# Fitting a nanobody to a HicB-like antitoxin

A valine on one strand of the target offers both a hydrophobic side chain and a backbone open to hydrogen bonding. It belongs to a HicB-like antitoxin domain-containing protein from Alphaproteobacteria, and the binder facing it is a 124-residue nanobody.

Target: MKRRYPAIIDREGAVFGIHFPDFPGCVSVGSSVEEAIDNGAEALSGHIALMTADRDPLPAATPLERIERDPEIDIVLATLVEVVVPGPVKRINVTLDESLIEEIDAVAKNRSGFLANAARAALGRHRKEA

Starting nanobody: DVQLVESGGGLVHPGGSLRLSCAASGRTSSILAMGWFRQAPGKDREFVAAILWSGGRTYYADSVQGRFTISRDNDKNSVYLQMNSLKPEDTAVYYCAAMLPGFNVRIRGAYDYWGRGTQVTVSS

Folding the sequences together gives this model.
């Protein structure tokens, strides 16, 4: 799943910093705006992965236009950064025809992975036909 | 490798002040942030304050906001923690830490290098 969070890029000398208002303390730096954004996205993805592993709810994204500015920061850019959020997984029990299970096991390394991919494909086809 | 050495701990009365110092040496050019954590007996190590090496943006735990001030001296590869209005609850071993790759400055797991700690005791 993808989400967008606002990020603020600032500059001091030749270094660009990035931070995320919805994730106080989540920071990175780069030697260019693009590098700061790339490194910031990596830092945010790591932080989100930790929150997800701890089952902490993710904050709602603050709209970019509602971000409060710190007058002491030399802001270069305020933008949206897109990150992939790991979906939560739950163990479920299903009942399938025995011969179908054997067909799945014959071609798949991971039964659960096969079923998850098949379900995603079916949902995508369903939306397309609607 | 990065080496961190804390100093400035001690015993003070409630309401008193202390200034902790942390000197970094070794491969310091990659440090993104430095912070202070503390551990009271029987408790987990908790975040106190952090400062970005570039830009100087600071972060504080709610329990110390307004009483503690973190600062840096990049020429000396050092950070400082000025602790004012000290309370018995501030009694702990204070650890300096350095974060190289970006993550979240409030999370102890984000810090790659740690000092040995300096004791701060606040008592009557």
């Amino acid at each position: 799943m993808k989400r967008r969070y606002p990020a603020i890029i600032d500059r001091e000398g030749a270094v660009f910093g990035i931070h995320f208002p919805d994730f106080p303390g989540c920071v990175s730096v780069g030697s260019s705006v693009e590098e700061a954004i790339d490194n910031g996205a990596e830092a945010l993805s790591g932080h989100i992965a930790l929150m997800t592993a701890d089952r902490d709810p993710l904050p709602a994204a603050t709209p970019l236009e509602r971000i409060e500015r710190d007058p002491e920061i030399d802001i270069v850019l305020a933008t949206l950064v897109e990150v992939v959020v790991p979906g939560p997984v739950k163990r479920i029990n299903v009942t399938l025809d025995e011969s179908l299970i054997e067909e799945i096991d014959a071609v798949a390394k991971n039964r659960s992975g096969f079923l998850a991919n098949a379900a995603r494909a079916a949902l995508g086809r369903h939306r397309k036909e609607a | 490798d990065v080496q961190l050495v804390e100093s400035g701990g001690g015993l003070v009365h409630p309401g008193g002040s202390l200034r902790l110092s942390c000197a970094a040496s070794g491969r310091t050019s990659s440090i993104l942030a430095m912070g202070w954590f503390r551990q009271a007996p029987g408790k987990d190590r908790e975040f106190v304050a952090a400062i970005l090496w570039s830009g100087g943006r600071t972060y504080y735990a709610d329990s110390v906001q307004g009483r503690f001030t973190i600062s840096r001296d990049n020429d000396k590869n050092s950070v400082y923690l000025q602790m004012n209005s000290l309370k018995p609850e501030d009694t702990a071993v204070y650890y300096c830490a350095a974060m190289l790759p970006g993550f979240n400055v409030r999370i102890r797991g984000a810090y790659d290098y740690w000092g040995r700690g300096t004791q701060v005791t606040v008592s009557s």

That valine is Val27, numbering each chain sequentially rather than by an antibody scheme. All structures and outcomes here are computed predictions, untested by experiment.

Substitutions are always in the nanobody, within its binding loops CDR1, CDR2 and CDR3. Each mutant is compared with the parent, the best design so far, and its substitutions are dropped unless it becomes the new parent.

1. L32Y/F103W enlarges CDR1's Leu32, which rests on target Ser28 and Val29, and CDR3's Phe103, which pairs backbones with Val27 and touches the target's helix at Gly46, His47 and Leu50. The mutant ranks lower. The model cannot place it confidently, perhaps because one or both rings are too bulky.

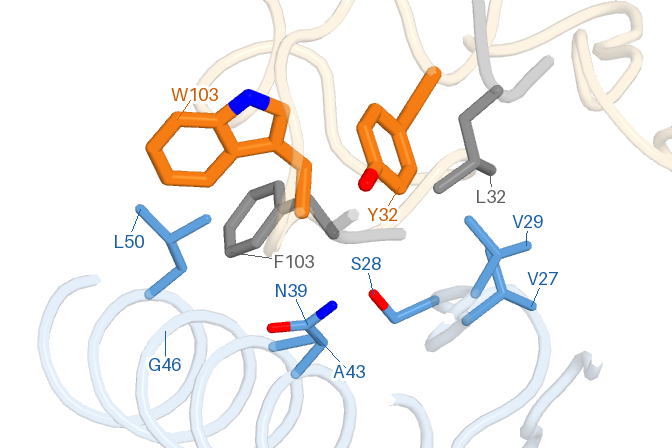
L32Y/F103W near target Val27, Val29 and Leu50, with old side chains gray, new ones orange and target residues blue. Here and below, any dashes link polar atoms that lie close in one sampled model; the text goes by what most predictions agree on, which may be fewer bonds.

2. S54G removes the CDR2 side chain that lies against target Val15. Predicted affinity is lower. No reliable pose emerges, possibly reflecting lost packing or a looser loop in this parent.

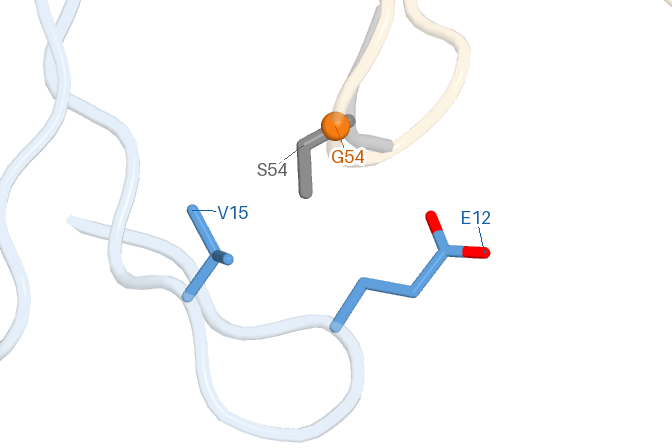
S54G beside target Glu12 and Val15.

3. L32A shortens the leucine on target Ser28 and Val29 to a methyl group. This is a poorer predicted binder, with no settled placement. Alanine may be too small to cover that strand.

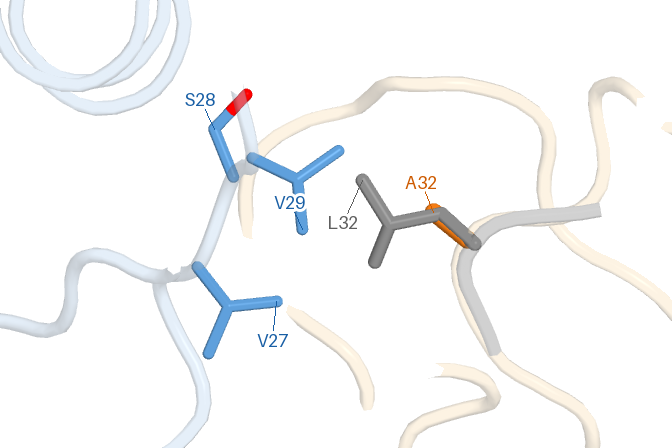
L32A laid onto the parent's pose, by target Val27, Ser28 and Val29.

4. L52V/S54G trims CDR2 where Leu52 meets target Val27 and Ser54 meets target Val15. It scores above the parent and replaces it. Val52 still touches Val27, while Gly54 only grazes target Glu12. Since S54G alone ranked lower, valine appears to help alongside glycine, perhaps by letting the loop settle differently.

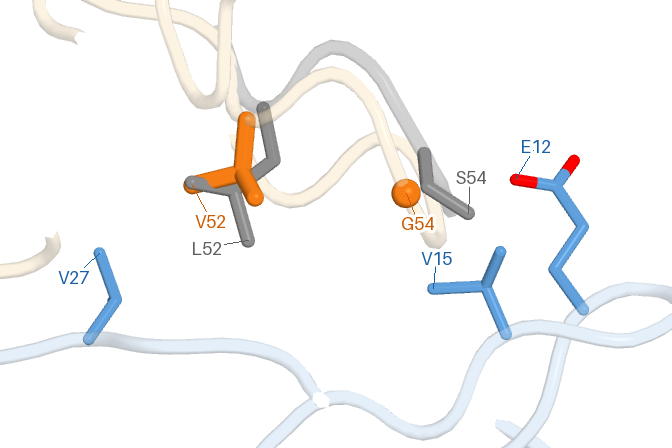
L52V/S54G with target Glu12, Val15 and Val27.

5. L32N/V52A/N104D/I107V alters the contacts of Leu32 with target Ser28 and Val29, Val52 with Val27, and Ile107 with Leu50. It also replaces CDR3's Asn104, which hydrogen-bonds to target His47 and the Pro24 backbone. By the model, this mutant is less likely to bind. Its pose is uncertain, and no single substitution can be blamed.

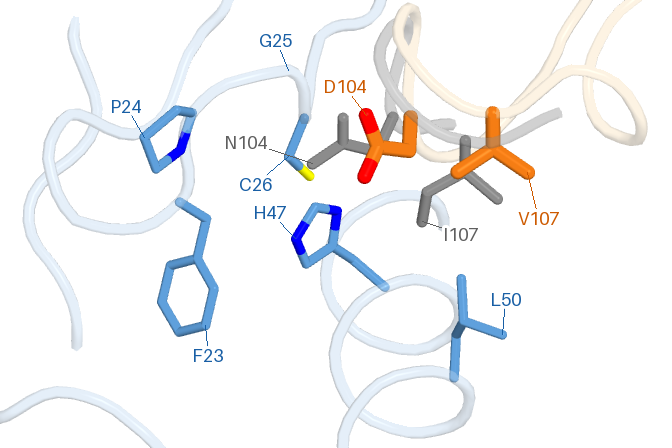
N104D and I107V near target Pro24, His47 and Leu50.

6. G55I adds a branched hydrophobic side chain in CDR2, where glycine's backbone hydrogen-bonds to target Glu12. Predicted affinity is far higher, making this the new parent. Ile55 lies across target Arg11, Glu12, Val15, Phe16 and Gly17, and the nanobody's Arg106 now reaches target Gly25. Burying more strand surface probably explains the gain.

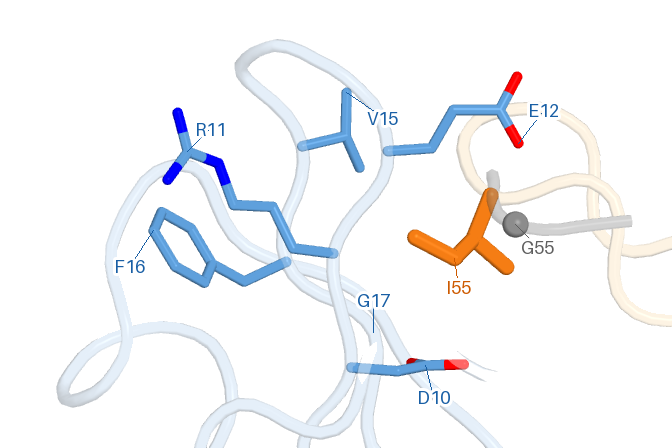
G55I among target Arg11, Glu12, Val15, Phe16 and Gly17.

7. L32V/I55G/R57K/F103L removes that isoleucine and shrinks both Leu32, on target Ser28 and Val29, and Phe103, on the helix. It also replaces CDR2's Arg57, which forms a salt bridge with target Asp10 and a hydrogen bond with His19. The mutant ranks higher, and all four substitutions carry forward. Val32 adds contact with target Val27, Gly55's backbone bonds to Asp10, Lys57 bridges to target Asp70, and Leu103 pairs backbones with Val27 while touching the helix. The nanobody's Arg106 and Ile107 lose their packing on Gly25 and Leu50. The loops may be reseating together, so the credit cannot be divided.

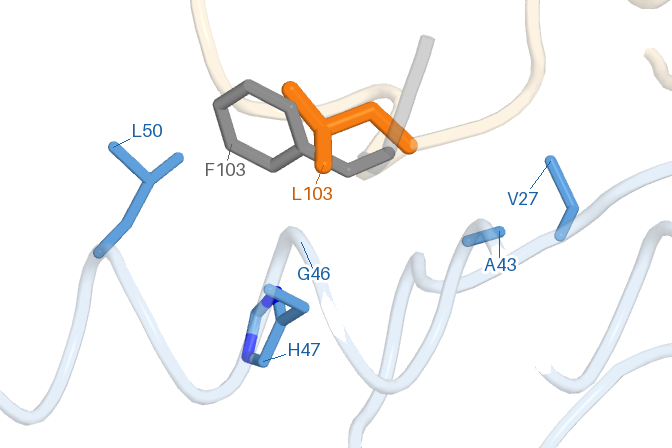
F103L with target Val27, Gly46, His47 and Leu50.

8. V52I adds one carbon to the valine resting on target Val27. It scores below the parent. Isoleucine touches the same residue, so the contacts do not explain the drop.

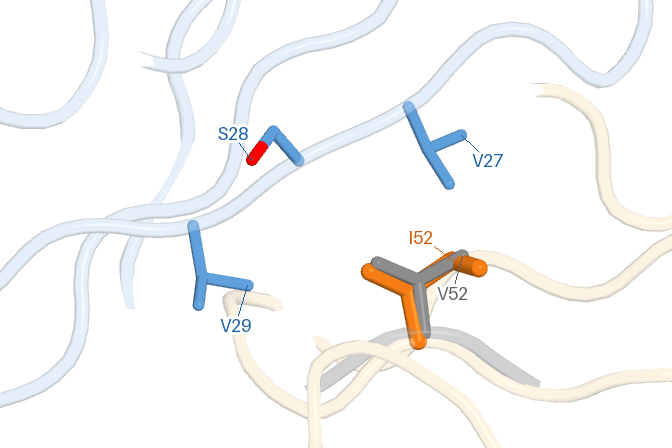
V52I beside target Val27, Ser28 and Val29.

9. I31L/G54S/N104E/I107T changes Asn104, bonded to target Pro24 and His47, and three lightly engaged residues: Ile31 near target Val29, Gly54 near the strands and Ile107 near the helix. The result is a far poorer predicted binder, without a dependable pose. Glutamate may be unable to reproduce asparagine's bonds, though any of the four could contribute.

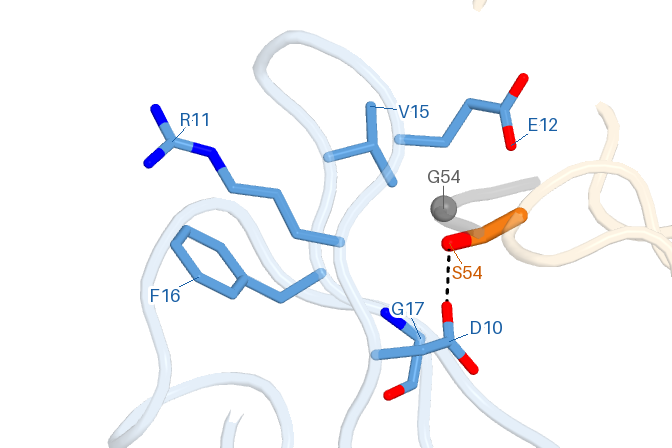
G54S near target Asp10, Glu12 and Val15.

10. G54Y/L103F puts rings in place of Gly54, which skims the target's strands, and Leu103, which sits on its helix. Predicted affinity is lower. Phe103 keeps leucine's contacts and Tyr54 meets target Val15, but Gly55's bond moves from target Asp10 to Glu12, and Val32 leaves target Val27. The added bulk may shift the nanobody.

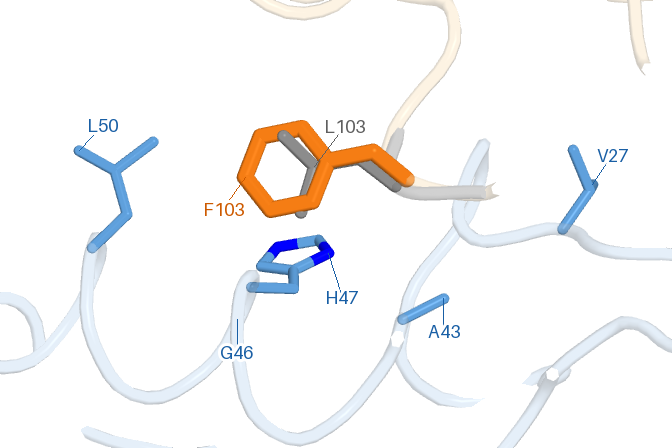
L103F with target Val27, Gly46, His47 and Leu50.

11. G55D puts a carboxylate on the residue whose backbone bonds to target Asp10. This mutant ranks far lower and cannot be positioned with confidence. Repulsion from target Asp10 and Glu12 is a plausible cause.

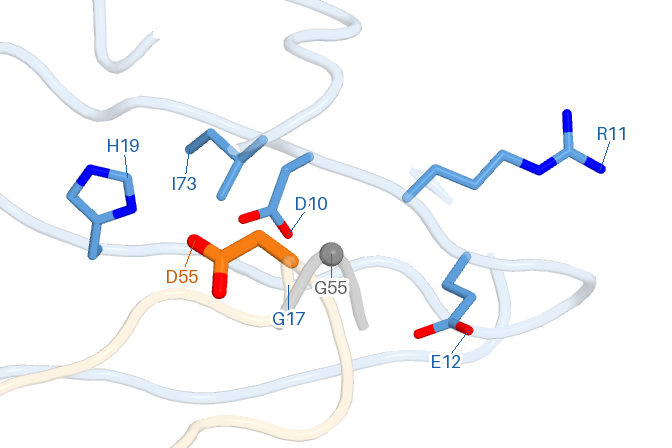
G55D laid onto the parent's pose, near target Asp10 and Glu12.

12. N104P replaces the asparagine that nestles against target Gly25 and Cys26 and bonds to Pro24 and His47. The model makes it far less likely to bind and finds no convincing pose. Proline lacks the side-chain amide and restricts the backbone, either of which could disrupt CDR3.

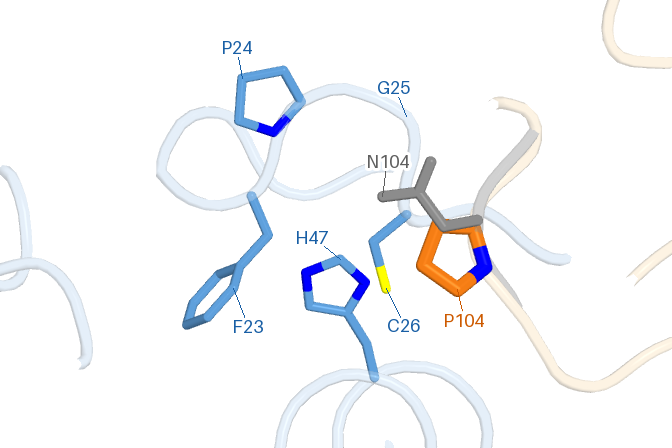
N104P laid onto the parent's pose, by target Pro24, Gly25, Cys26 and His47.

13. V105I lengthens the CDR3 valine that lies on target Gly25 and pairs with its backbone. It scores far below the parent. Ile105 keeps those contacts and reaches target Val27, but Val32 loses Val27, and Leu103 loses both its Val27 backbone bond and its packing on target His47. The extra carbon seems to wedge neighbouring contacts apart.

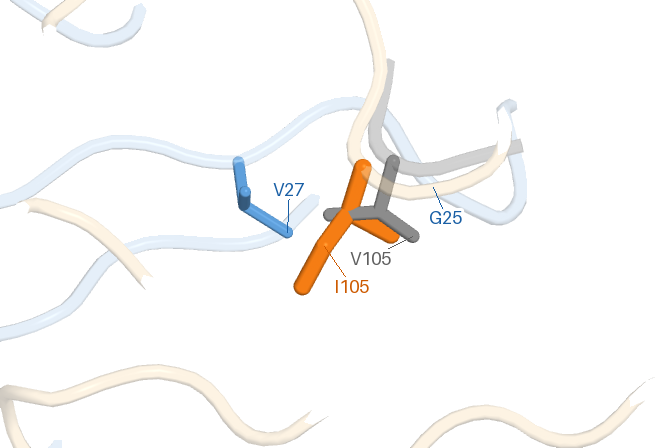
V105I beside target Gly25 and Val27.

14. G55T gives a small, branched, polar side chain to the glycine bonded to target Asp10. The mutant ranks lower. Thr55 leans on target Glu12, and the nanobody's Val32 slips off Val27. Isoleucine helped here in an earlier parent, so the cost may lie in threonine's poorer packing or the changed surroundings.

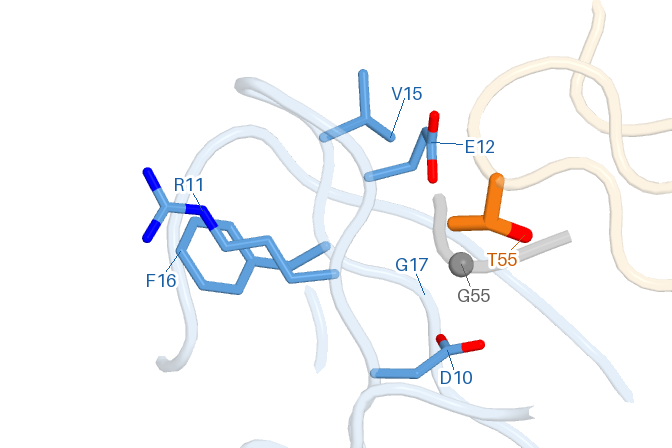
G55T near target Asp10, Glu12 and Val15.

15. V52P/G54R/G55L/V105P replaces the valines on target Val27 and Gly25 with prolines and enlarges two glycines near target Asp10. Predicted affinity is far lower, and the pose is unresolved. Proline cannot donate a backbone hydrogen bond, so disrupted pairing with Gly25 is one of several possible causes.

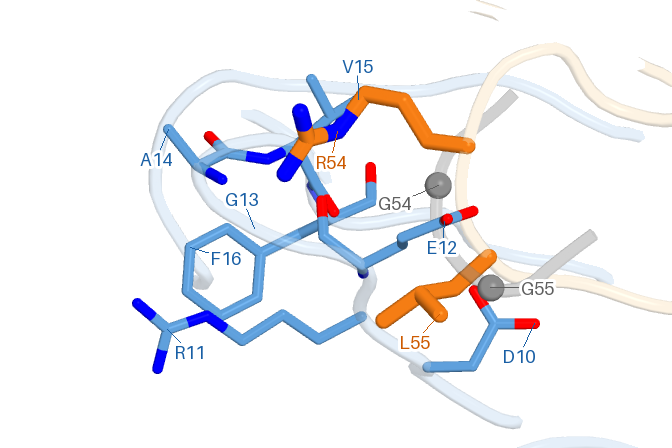
G54R and G55L laid onto the parent's pose, near target Asp10, Glu12 and Val15.

16. G54Y/G56D/L103G/R106K strips Leu103's side chain from the target's helix and changes three glancing contacts: Gly54 by the strands, Gly56 by target Asp10 and Ile73, and Arg106 by target Pro24. It is a poorer predicted binder. Gly103 keeps the Val27 bond but loses the helix, Tyr54 touches target Glu12 and Val15, Asp56 finds no steady partner and Lys106 stays peripheral. Gly55 trades Asp10 for Glu12, and Lys57 loses target Asp70. The missing packing and salt bridge may both matter.

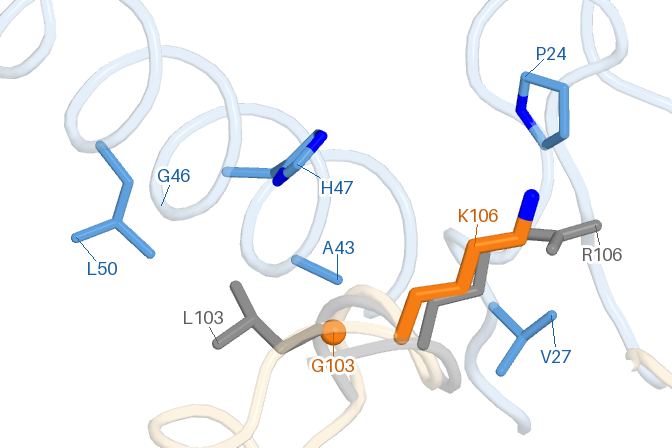
L103G and R106K with target Pro24, Val27, His47 and Leu50.

17. V52I/Y59F enlarges the valine on target Val27 and removes the hydroxyl from CDR2's Tyr59, which covers target Gly25 and Val27. It scores below the parent. The contacts are unchanged and offer no explanation. V52I also ranked lower alone, so the hydroxyl's value remains unclear.

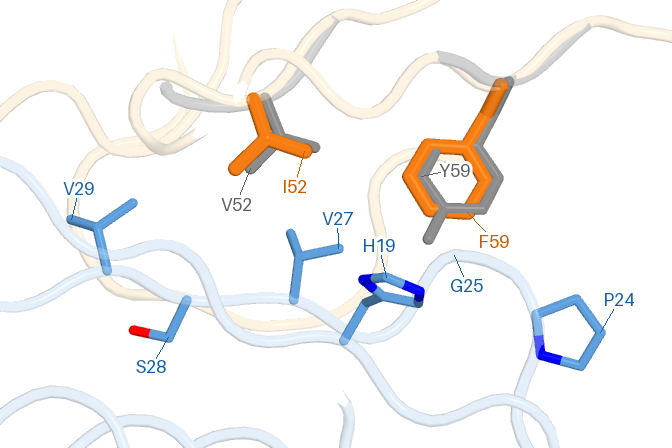
V52I/Y59F near target His19, Gly25 and Val27.

18. G54E/G56L adds side chains to two glycines that both brush target Asp10. By the model, the mutant is far less likely to bind, and its placement is unreliable. Crowding, lost backbone freedom or glutamate's charge near an acidic patch could be responsible.

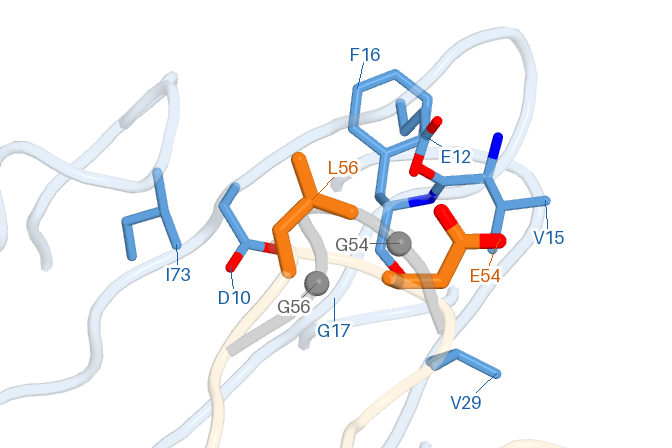
G54E/G56L laid onto the parent's pose, near target Asp10, Glu12 and Ile73.

The best design is mutant 7, which differs from the start by L32V/L52V/S54G/R57K/F103L. It ranks far higher than the starting nanobody, and its interface is confidently predicted.

Final nanobody: DVQLVESGGGLVHPGGSLRLSCAASGRTSSIVAMGWFRQAPGKDREFVAAIVWGGGKTYYADSVQGRFTISRDNDKNSVYLQMNSLKPEDTAVYYCAAMLPGLNVRIRGAYDYWGRGTQVTVSS

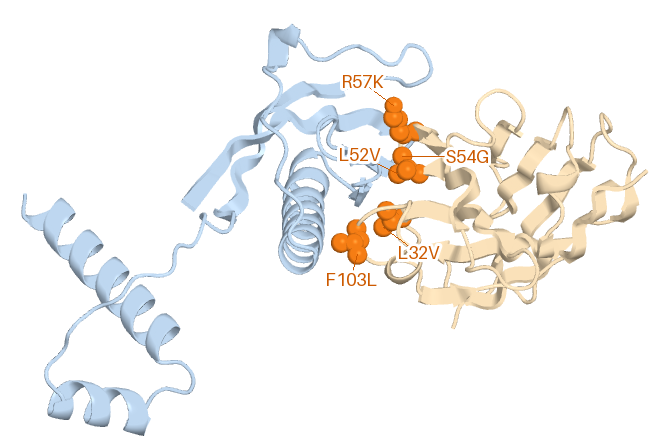
The final complex, with the target pale blue, the nanobody pale orange and side chains that differ from the start as orange spheres.

Against this target, the predictions favor a CDR3 that grips exposed backbone. Leu103 pairs with target Val27 while its hydrophobic side chain covers the helix, Asn104 hydrogen-bonds to target Pro24 and His47, and Val105 pairs with target Gly25. Around Val27, they favor compact valines at nanobody positions 32 and 52, alongside the ring of Tyr59.

The target's acidic residues are met by a glycine-rich CDR2 and by positive charges: Gly55's backbone bonds to Asp10, Lys57 bridges to Asp70, and framework Arg72 bridges to Glu12. Isoleucine at 55 offers a hydrophobic alternative, though it was tested only in an earlier parent.

The predictions argue against acidic side chains at nanobody positions 54 to 56, proline at 104 and shrinking 32 to alanine. They also disfavor isoleucine at 52 and especially at 105, where a single extra carbon sharply lowers predicted affinity.